User: How can a helical binder fit a site that mixes positive and negative charges with exposed nonpolar side chains? The target is phosphoribosylformylglycinamidine synthase subunit PurS from Candidatus Bathyarchaeota.

Target sequence: MNSVTGSHIGGSAVDNAFAVEVLISNKVQARDPEGEVILNDLIHKEGYGSVTEVRTGKLLILKVEAQDEAHAKDLVFRLCNELRLYNPVAHAIRIEVRGKR

Starting 92-residue minibinder: MSEQEKELKKLKDELVNEVYDFIKDNEDKLTEEQEEKLLDLVADVEYHFYSYVFKSGPDPKKEPEKIEQARENTEDAMEDLEDYVEELVFGR

Predicted complex (target, then binder):
Amino acid sequence: MNSVTGSHIGGSAVDNAFAVEVLISNKVQARDPEGEVILNDLIHKEGYGSVTEVRTGKLLILKVEAQDEAHAKDLVFRLCNELRLYNPVAHAIRIEVRGKR
Amino acid sequence: MSEQEKELKKLKDELVNEVYDFIKDNEDKLTEEQEEKLLDLVADVEYHFYSYVFKSGPDPKKEPEKIEQARENTEDAMEDLEDYVEELVFGR
């Protein structure tokens, strides 16, 4: 009876595919060594002295097939931890689902 | 990235990850001061490595002596980090 879903009606090639964004950065209270190098060795050396701090991060954008947004987010969180894409000792992680793609 | 840069990156990443694991595995035995020092030493390694990479990149005024110094600074910072970990493990 409930075989008719949004994916059934319409039949798109990317039904239940989500774009999941993962931002990995150093914890707020921690140093950001790459940012320090950019600030000291590039920005300040080129005369942009009013810039006082640089923070860096890595953005991963994953296309994920899942039954819903919550499952997509959970899958990505689990894979980030299991594959050690970030280290919770040193890094903060933010995961946002940007809807179906 | 040159083969020399890739090899140093691999060694640096291995050491840094081992230290993060050490902190995680010993969080109930490390003081806040010891953990802070470990993280600061890791940050010094990362700083010198990124400095090495930045100086090694495309640059019409490339300065090979500064590149070599940055590589040596990375290696020295790694030794300092290793030495402190050994002190914590063996009580030196």

Expert: It has to cover nonpolar surface while giving nearby charges a partner or access to water. All structures and binding effects here are computed, not measured. Each design is built on and compared with the best so far, called the reference.

User: Binder Ala43 rests against target Arg31, and binder Tyr50 against target Pro33, Glu34 and Val37. Summarise the consequence of A43Y with Y50E.

Expert: Greatly reduced predicted binding, so the start remains the reference. Tyr43 reaches target Ala30, Arg31 and Pro33, but binder Asp40 loses its salt bridge to Arg31. Glu50 leaves Pro33 and puts negative charge beside Glu34. Crowding and repulsion may both contribute.

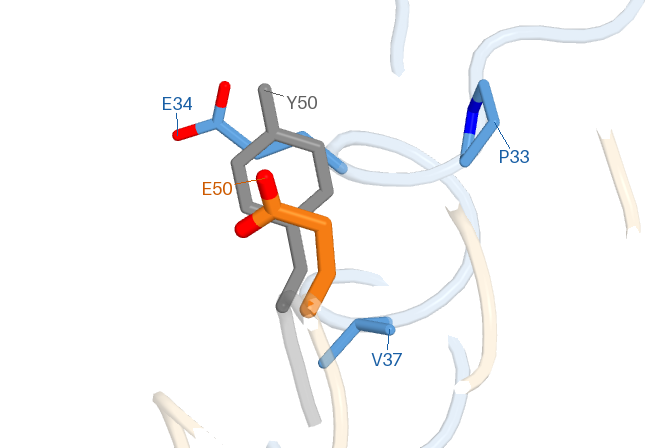
Y50E near target Pro33, Glu34 and Val37, with the old side chain gray, the new one orange and target residues blue. The close-ups each come from a single predicted structure, whose polar contacts are dashed; some don't hold up in repeat predictions, and the text doesn't count them.

User: Binder Lys55 forms a salt bridge with target Asp41. Does K55R impair binding?

Expert: No, predicted binding is left essentially intact, and the reference stays. Arginine keeps the bridge, though close to positive target Lys45. Either positive side chain seems to serve.

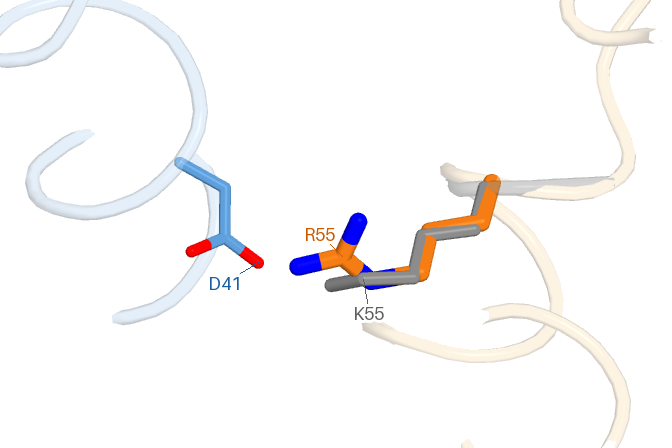
K55R beside target Asp41.

User: Binder Asn17 has no steady target contact, and binder Asp40 pairs with target Arg31. With N17W and D40E, would binding remain the same?

Expert: No, it is predicted to increase, making this the reference. Trp17 lies against target Arg84, Tyr86 and Asn87, while Glu40 keeps the bridge. Covering that loop with a broad ring plausibly helps, although this design doesn't separate the mutations.

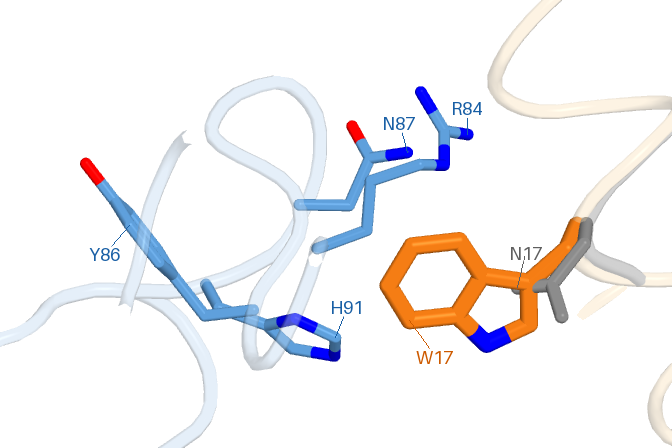
N17W with target Arg84, Tyr86, Asn87 and His91.

User: Binder Glu40 and Ala43 both meet target Arg31. How do E40L and A43G affect the favourability of binding?

Expert: It goes down in the prediction, so neither is kept. Leu40 only grazes Arg31, and Gly43 hardly reaches it or target Pro33. Leucine cannot form the salt bridge, and glycine may loosen the helix.

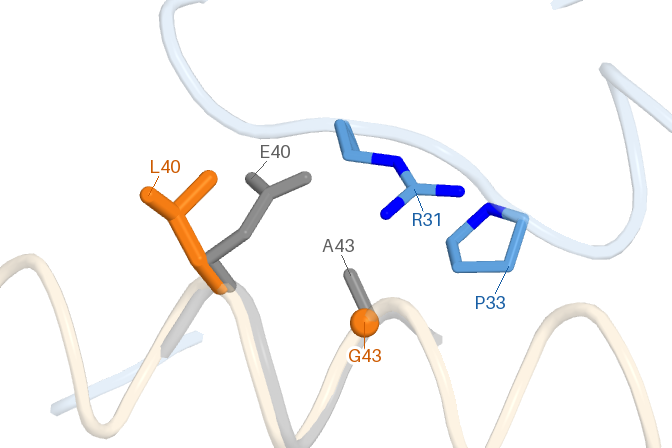
A43G and E40L near target Arg31 and Pro33.

User: Binder Tyr47 covers target Glu36 and Val37, while binder Ser51 brushes target Val37 and Asp41. What's the verdict on Y47G with S51E?

Expert: Unfavourable, with much weaker predicted binding, so both are dropped. Gly47 makes little contact, Glu51 sits near the likewise negative Asp41, and binder Lys55 loses its bridge. Lost packing and repulsion probably add up.

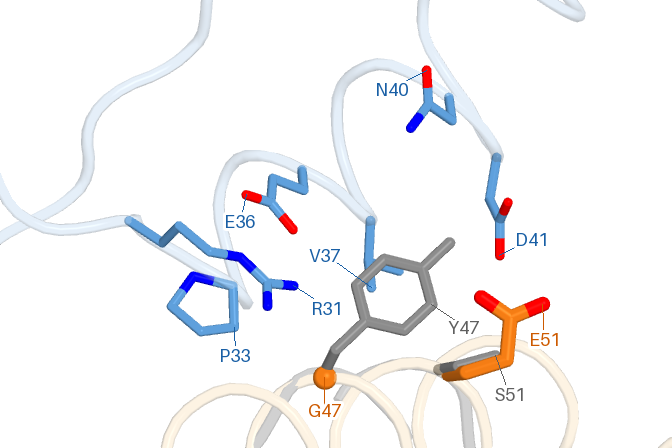
Y47G and S51E with target residues including Glu36, Val37 and Asp41.

User: Binder Tyr20 sits against target Asn87, Val89 and Ala90. Summarise the effect of Y20W.

Expert: Enhanced predicted binding, and a new reference. Trp20 keeps those contacts and adds target His91, suggesting that the larger ring system fills this patch more completely.

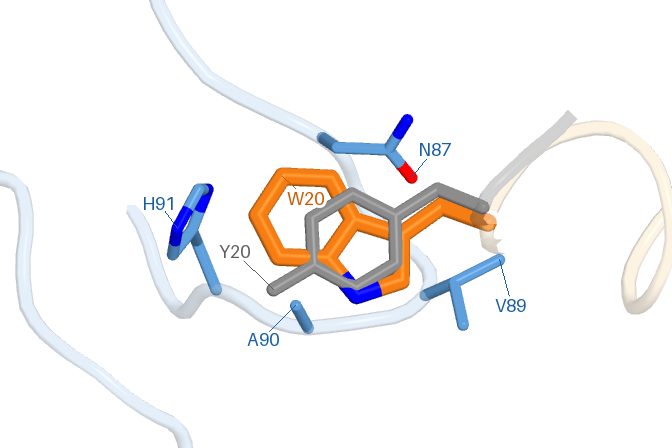
Y20W with target Asn87, Val89, Ala90 and His91.

User: Binder Lys24 skims target Val89, and binder Glu46 leans on target Pro33. Do K24I and E46P impair binding?

Expert: Yes, modelled binding is severely impaired, and the reference stands. Ile24 contacts target Pro88 and Val89, and Pro46 still meets Pro33. Binder Asp21 gains a hydrogen bond to target Asn87, while binder Tyr50 loses Pro33. These contacts hardly explain the drop. Proline, lacking a backbone amide hydrogen, may disrupt the second helix.

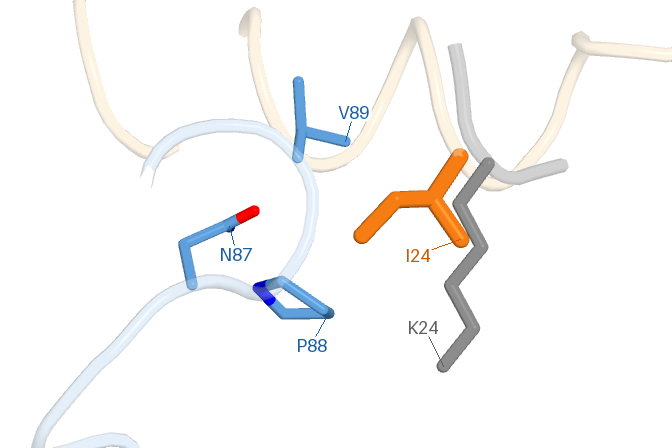
K24I near target Asn87, Pro88 and Val89.

User: Binder Phe54 contacts target Val37, Asp41 and Leu42, and binder Lys24 still skims target Val89. With K24D and F54Y, would binding stay the same?

Expert: No, it is expected to increase, and both mutations enter the reference. Tyr54 hydrogen-bonds to target Glu34 and packs against it and target Val37, Ile38 and Leu42. Asp24 settles against Val89. Binder Asp21 again gains its bond to target Asn87, and binder Tyr50 loses target Pro33. A ring tipped with a hydroxyl seems suited to a nonpolar patch beside an acid, but either mutation could contribute.

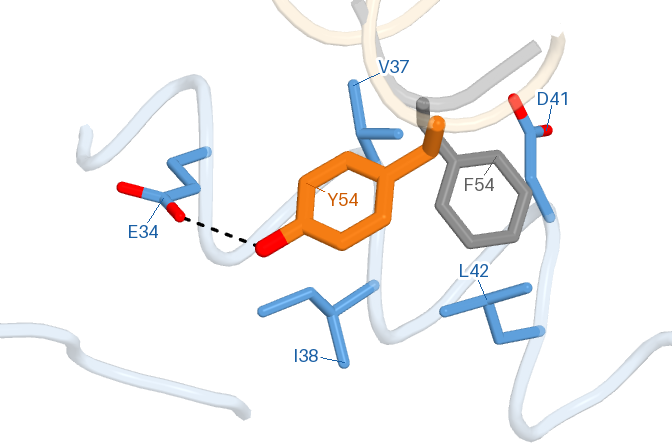
F54Y with target Glu34, Val37, Ile38, Asp41 and Leu42.

User: Binder Ser51 has only glancing contact with target Val37 and Asp41. How does S51K affect the favourability of binding?

Expert: It is essentially unaffected in the prediction, so serine stays. Lys51 meets Val37 and bridges to Asp41, but binder Lys55 loses that same partner. One lysine apparently just replaces the other.

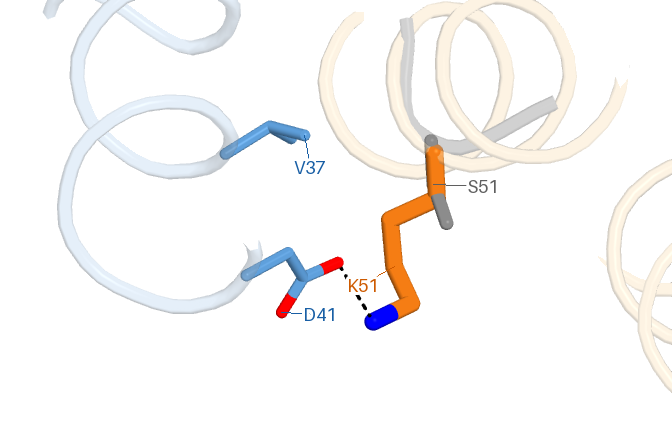
S51K beside target Val37 and Asp41.

User: Binder Trp17 covers target Arg84, Tyr86 and Asn87, and binder Asp44 pairs with target Arg31. What's the verdict on W17E with D44W?

Expert: Strongly unfavourable for predicted binding, so neither is adopted. Glu17 bridges to Arg84, and Trp44 lies against Arg31 without pairing its charge. Binder Trp20 and Asp24 lose target Val89, and binder Asp21 loses its bond to Asn87. The new bridge seemingly cannot repay losses on both helices.

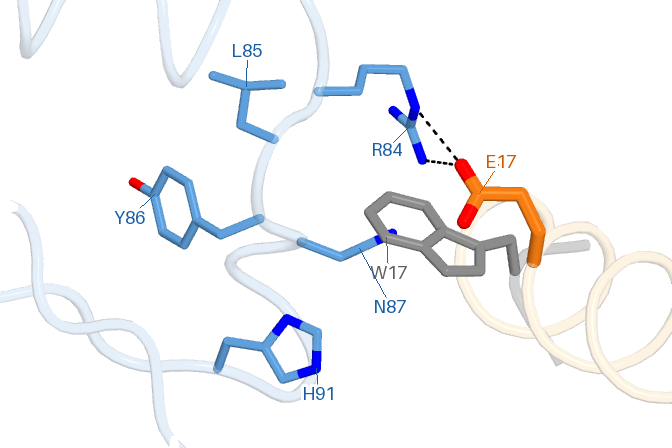
W17E with target residues including Arg84, Tyr86 and Asn87.

User: Binder Asp21 bridges to target Arg84 and hydrogen-bonds to target Asn87, while binder Asp44 bridges to target Arg31. Summarise the consequence of D21E with D44L.

Expert: Greatly reduced computed binding, leaving the reference unchanged. Glu21 keeps the bridge but not the hydrogen bond, perhaps because it is longer, and Leu44 finds no lasting partner. Either loss could matter.

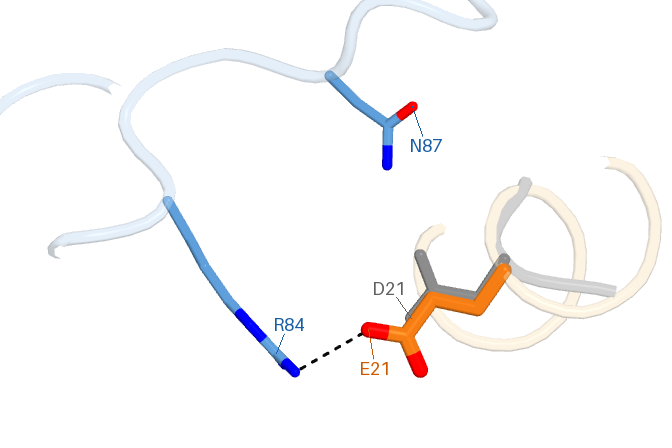
D21E beside target Arg84 and Asn87.

User: Binder Trp20 spans target Asn87, Val89, Ala90 and His91, and binder Lys55 pairs with target Asp41. Do W20F and K55H impair binding?

Expert: Yes, predicted binding is impaired, and both are set aside. Phe20 retains only Asn87 and Ala90, His55 scarcely reaches Asp41, and binder Asp21 loses its hydrogen bond. The smaller ring covers less, and histidine, shorter and mostly neutral, is probably a poor substitute for lysine.

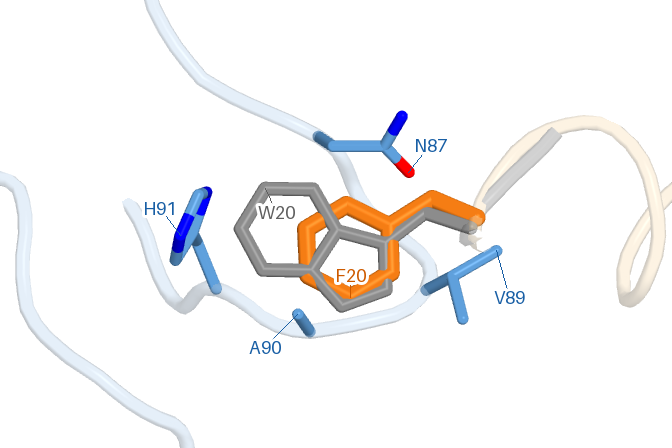
W20F with target Asn87, Val89, Ala90 and His91.

User: Binder Leu39 grazes target Val89, and binder Asp44 pairs with target Arg31. If L39I and D44A were the only differences, would binding remain the same?

Expert: No, it is predicted to decrease, so the reference holds. Neither new side chain keeps steady target contact, and binder Trp20 loses target His91. The missing salt bridge is a likely cause, though branched isoleucine could also shift the helices.

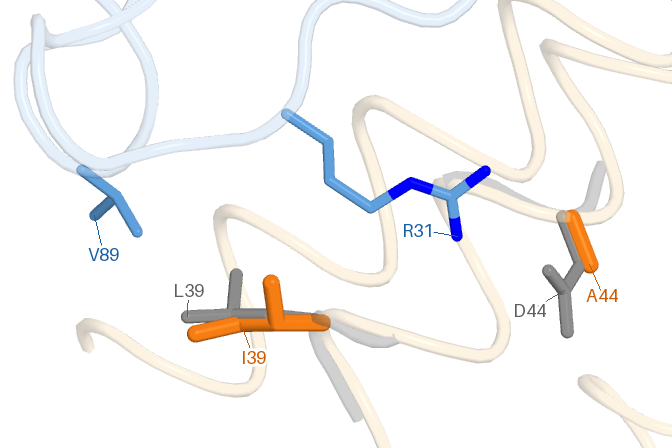
D44A and L39I with target Arg31 and Val89.

User: Binder Asp24 rests on target Val89. How does D24R affect the favourability of binding?

Expert: It is about the same in the prediction, and aspartate stays. Arg24 gives up Val89 and lies near positive target Arg84. The contacts don't explain this tolerance, though water may screen the charges.

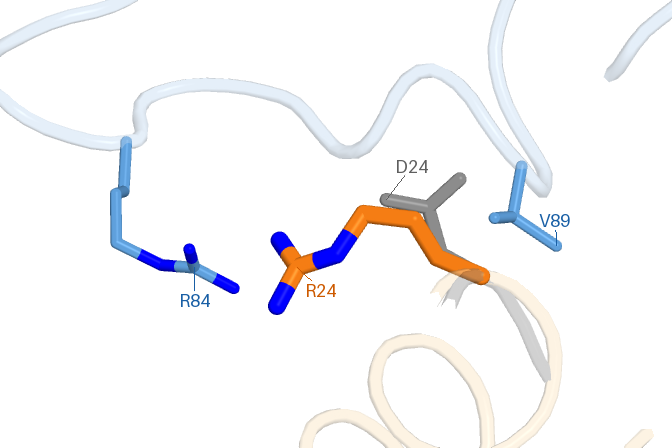
D24R near target Arg84 and Val89.

User: Binder Trp17 lies across target Arg84, Tyr86 and Asn87. What's the verdict on W17D?

Expert: Unfavourable, with far weaker predicted binding, so tryptophan stays. Asp17 makes no stable contact, binder Trp20 loses target His91, and binder Asp21 loses its bond to Asn87. This lone mutation suggests that the ring both covers the loop and supports its neighbours.

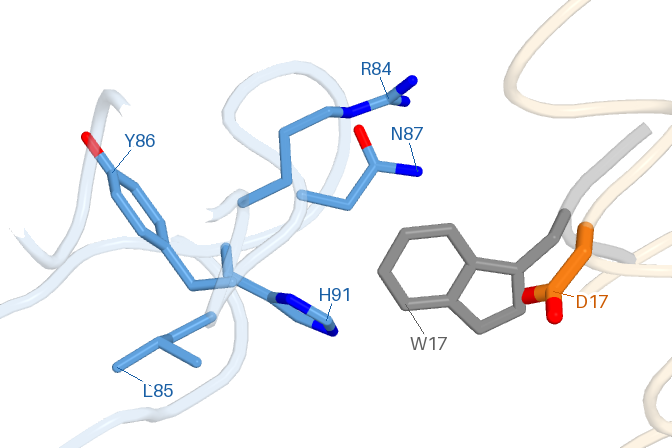
W17D with target residues including Arg84, Tyr86, Asn87 and His91.

User: Binder Asp24 touches target Val89. Summarise the effect of D24Q.

Expert: Essentially unaltered predicted binding, and the reference stays. Gln24 also rests on Val89, so a negative charge appears unnecessary here.

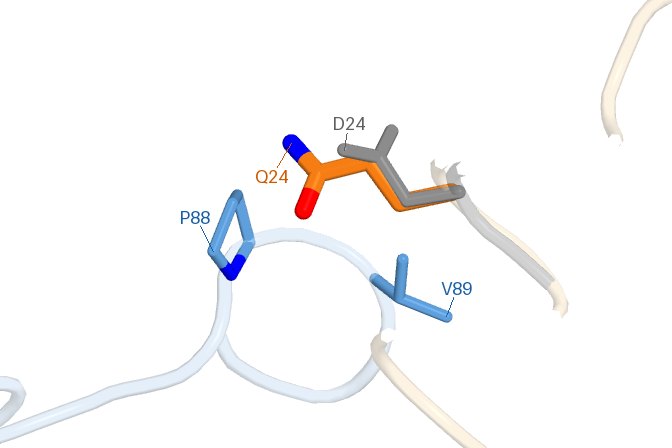
D24Q beside target Pro88 and Val89.

User: Which design is best overall, and what does this target want?

Expert: The best carries N17W, Y20W, K24D, D40E and F54Y. It is predicted to bind far better than the start, with a confidently modelled interface.

Its sequence: MSEQEKELKKLKDELVWEVWDFIDDNEDKLTEEQEEKLLELVADVEYHFYSYVYKSGPDPKKEPEKIEQARENTEDAMEDLEDYVEELVFGR

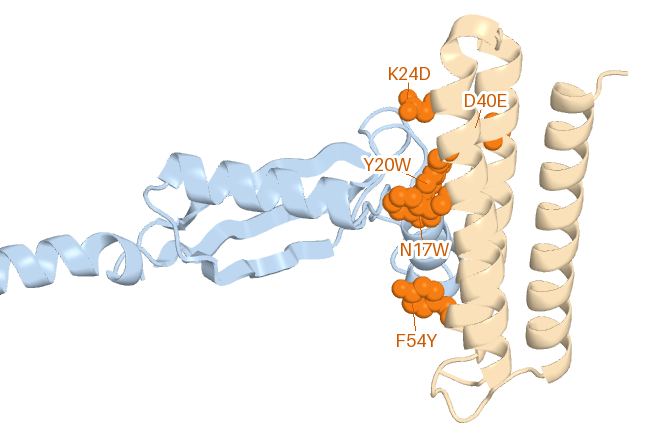
The final complex, with the target pale blue, the binder pale orange and side chains that differ from the start as orange spheres.

On the binder's first helix, the predictions favour tryptophans at 17 and 20 to cover the target stretch from Arg84 to His91, and single mutations support both. Binder Asp21 adds polar contacts there and Ile23 touches target Val89, while position 24 accepts aspartate, glutamine or arginine.

On the second helix, they favour acids at 40 and 44 around target Arg31, alanine at 43, tyrosines at 47, 50 and 54 around target Val37, and lysine or arginine at 55 for target Asp41. Most of this rests on paired mutations, so individual contributions are less certain.

The predictions argue against removing those rings or salt bridges, placing acids beside target Glu34 or Asp41, and putting glycine or proline in the second helix.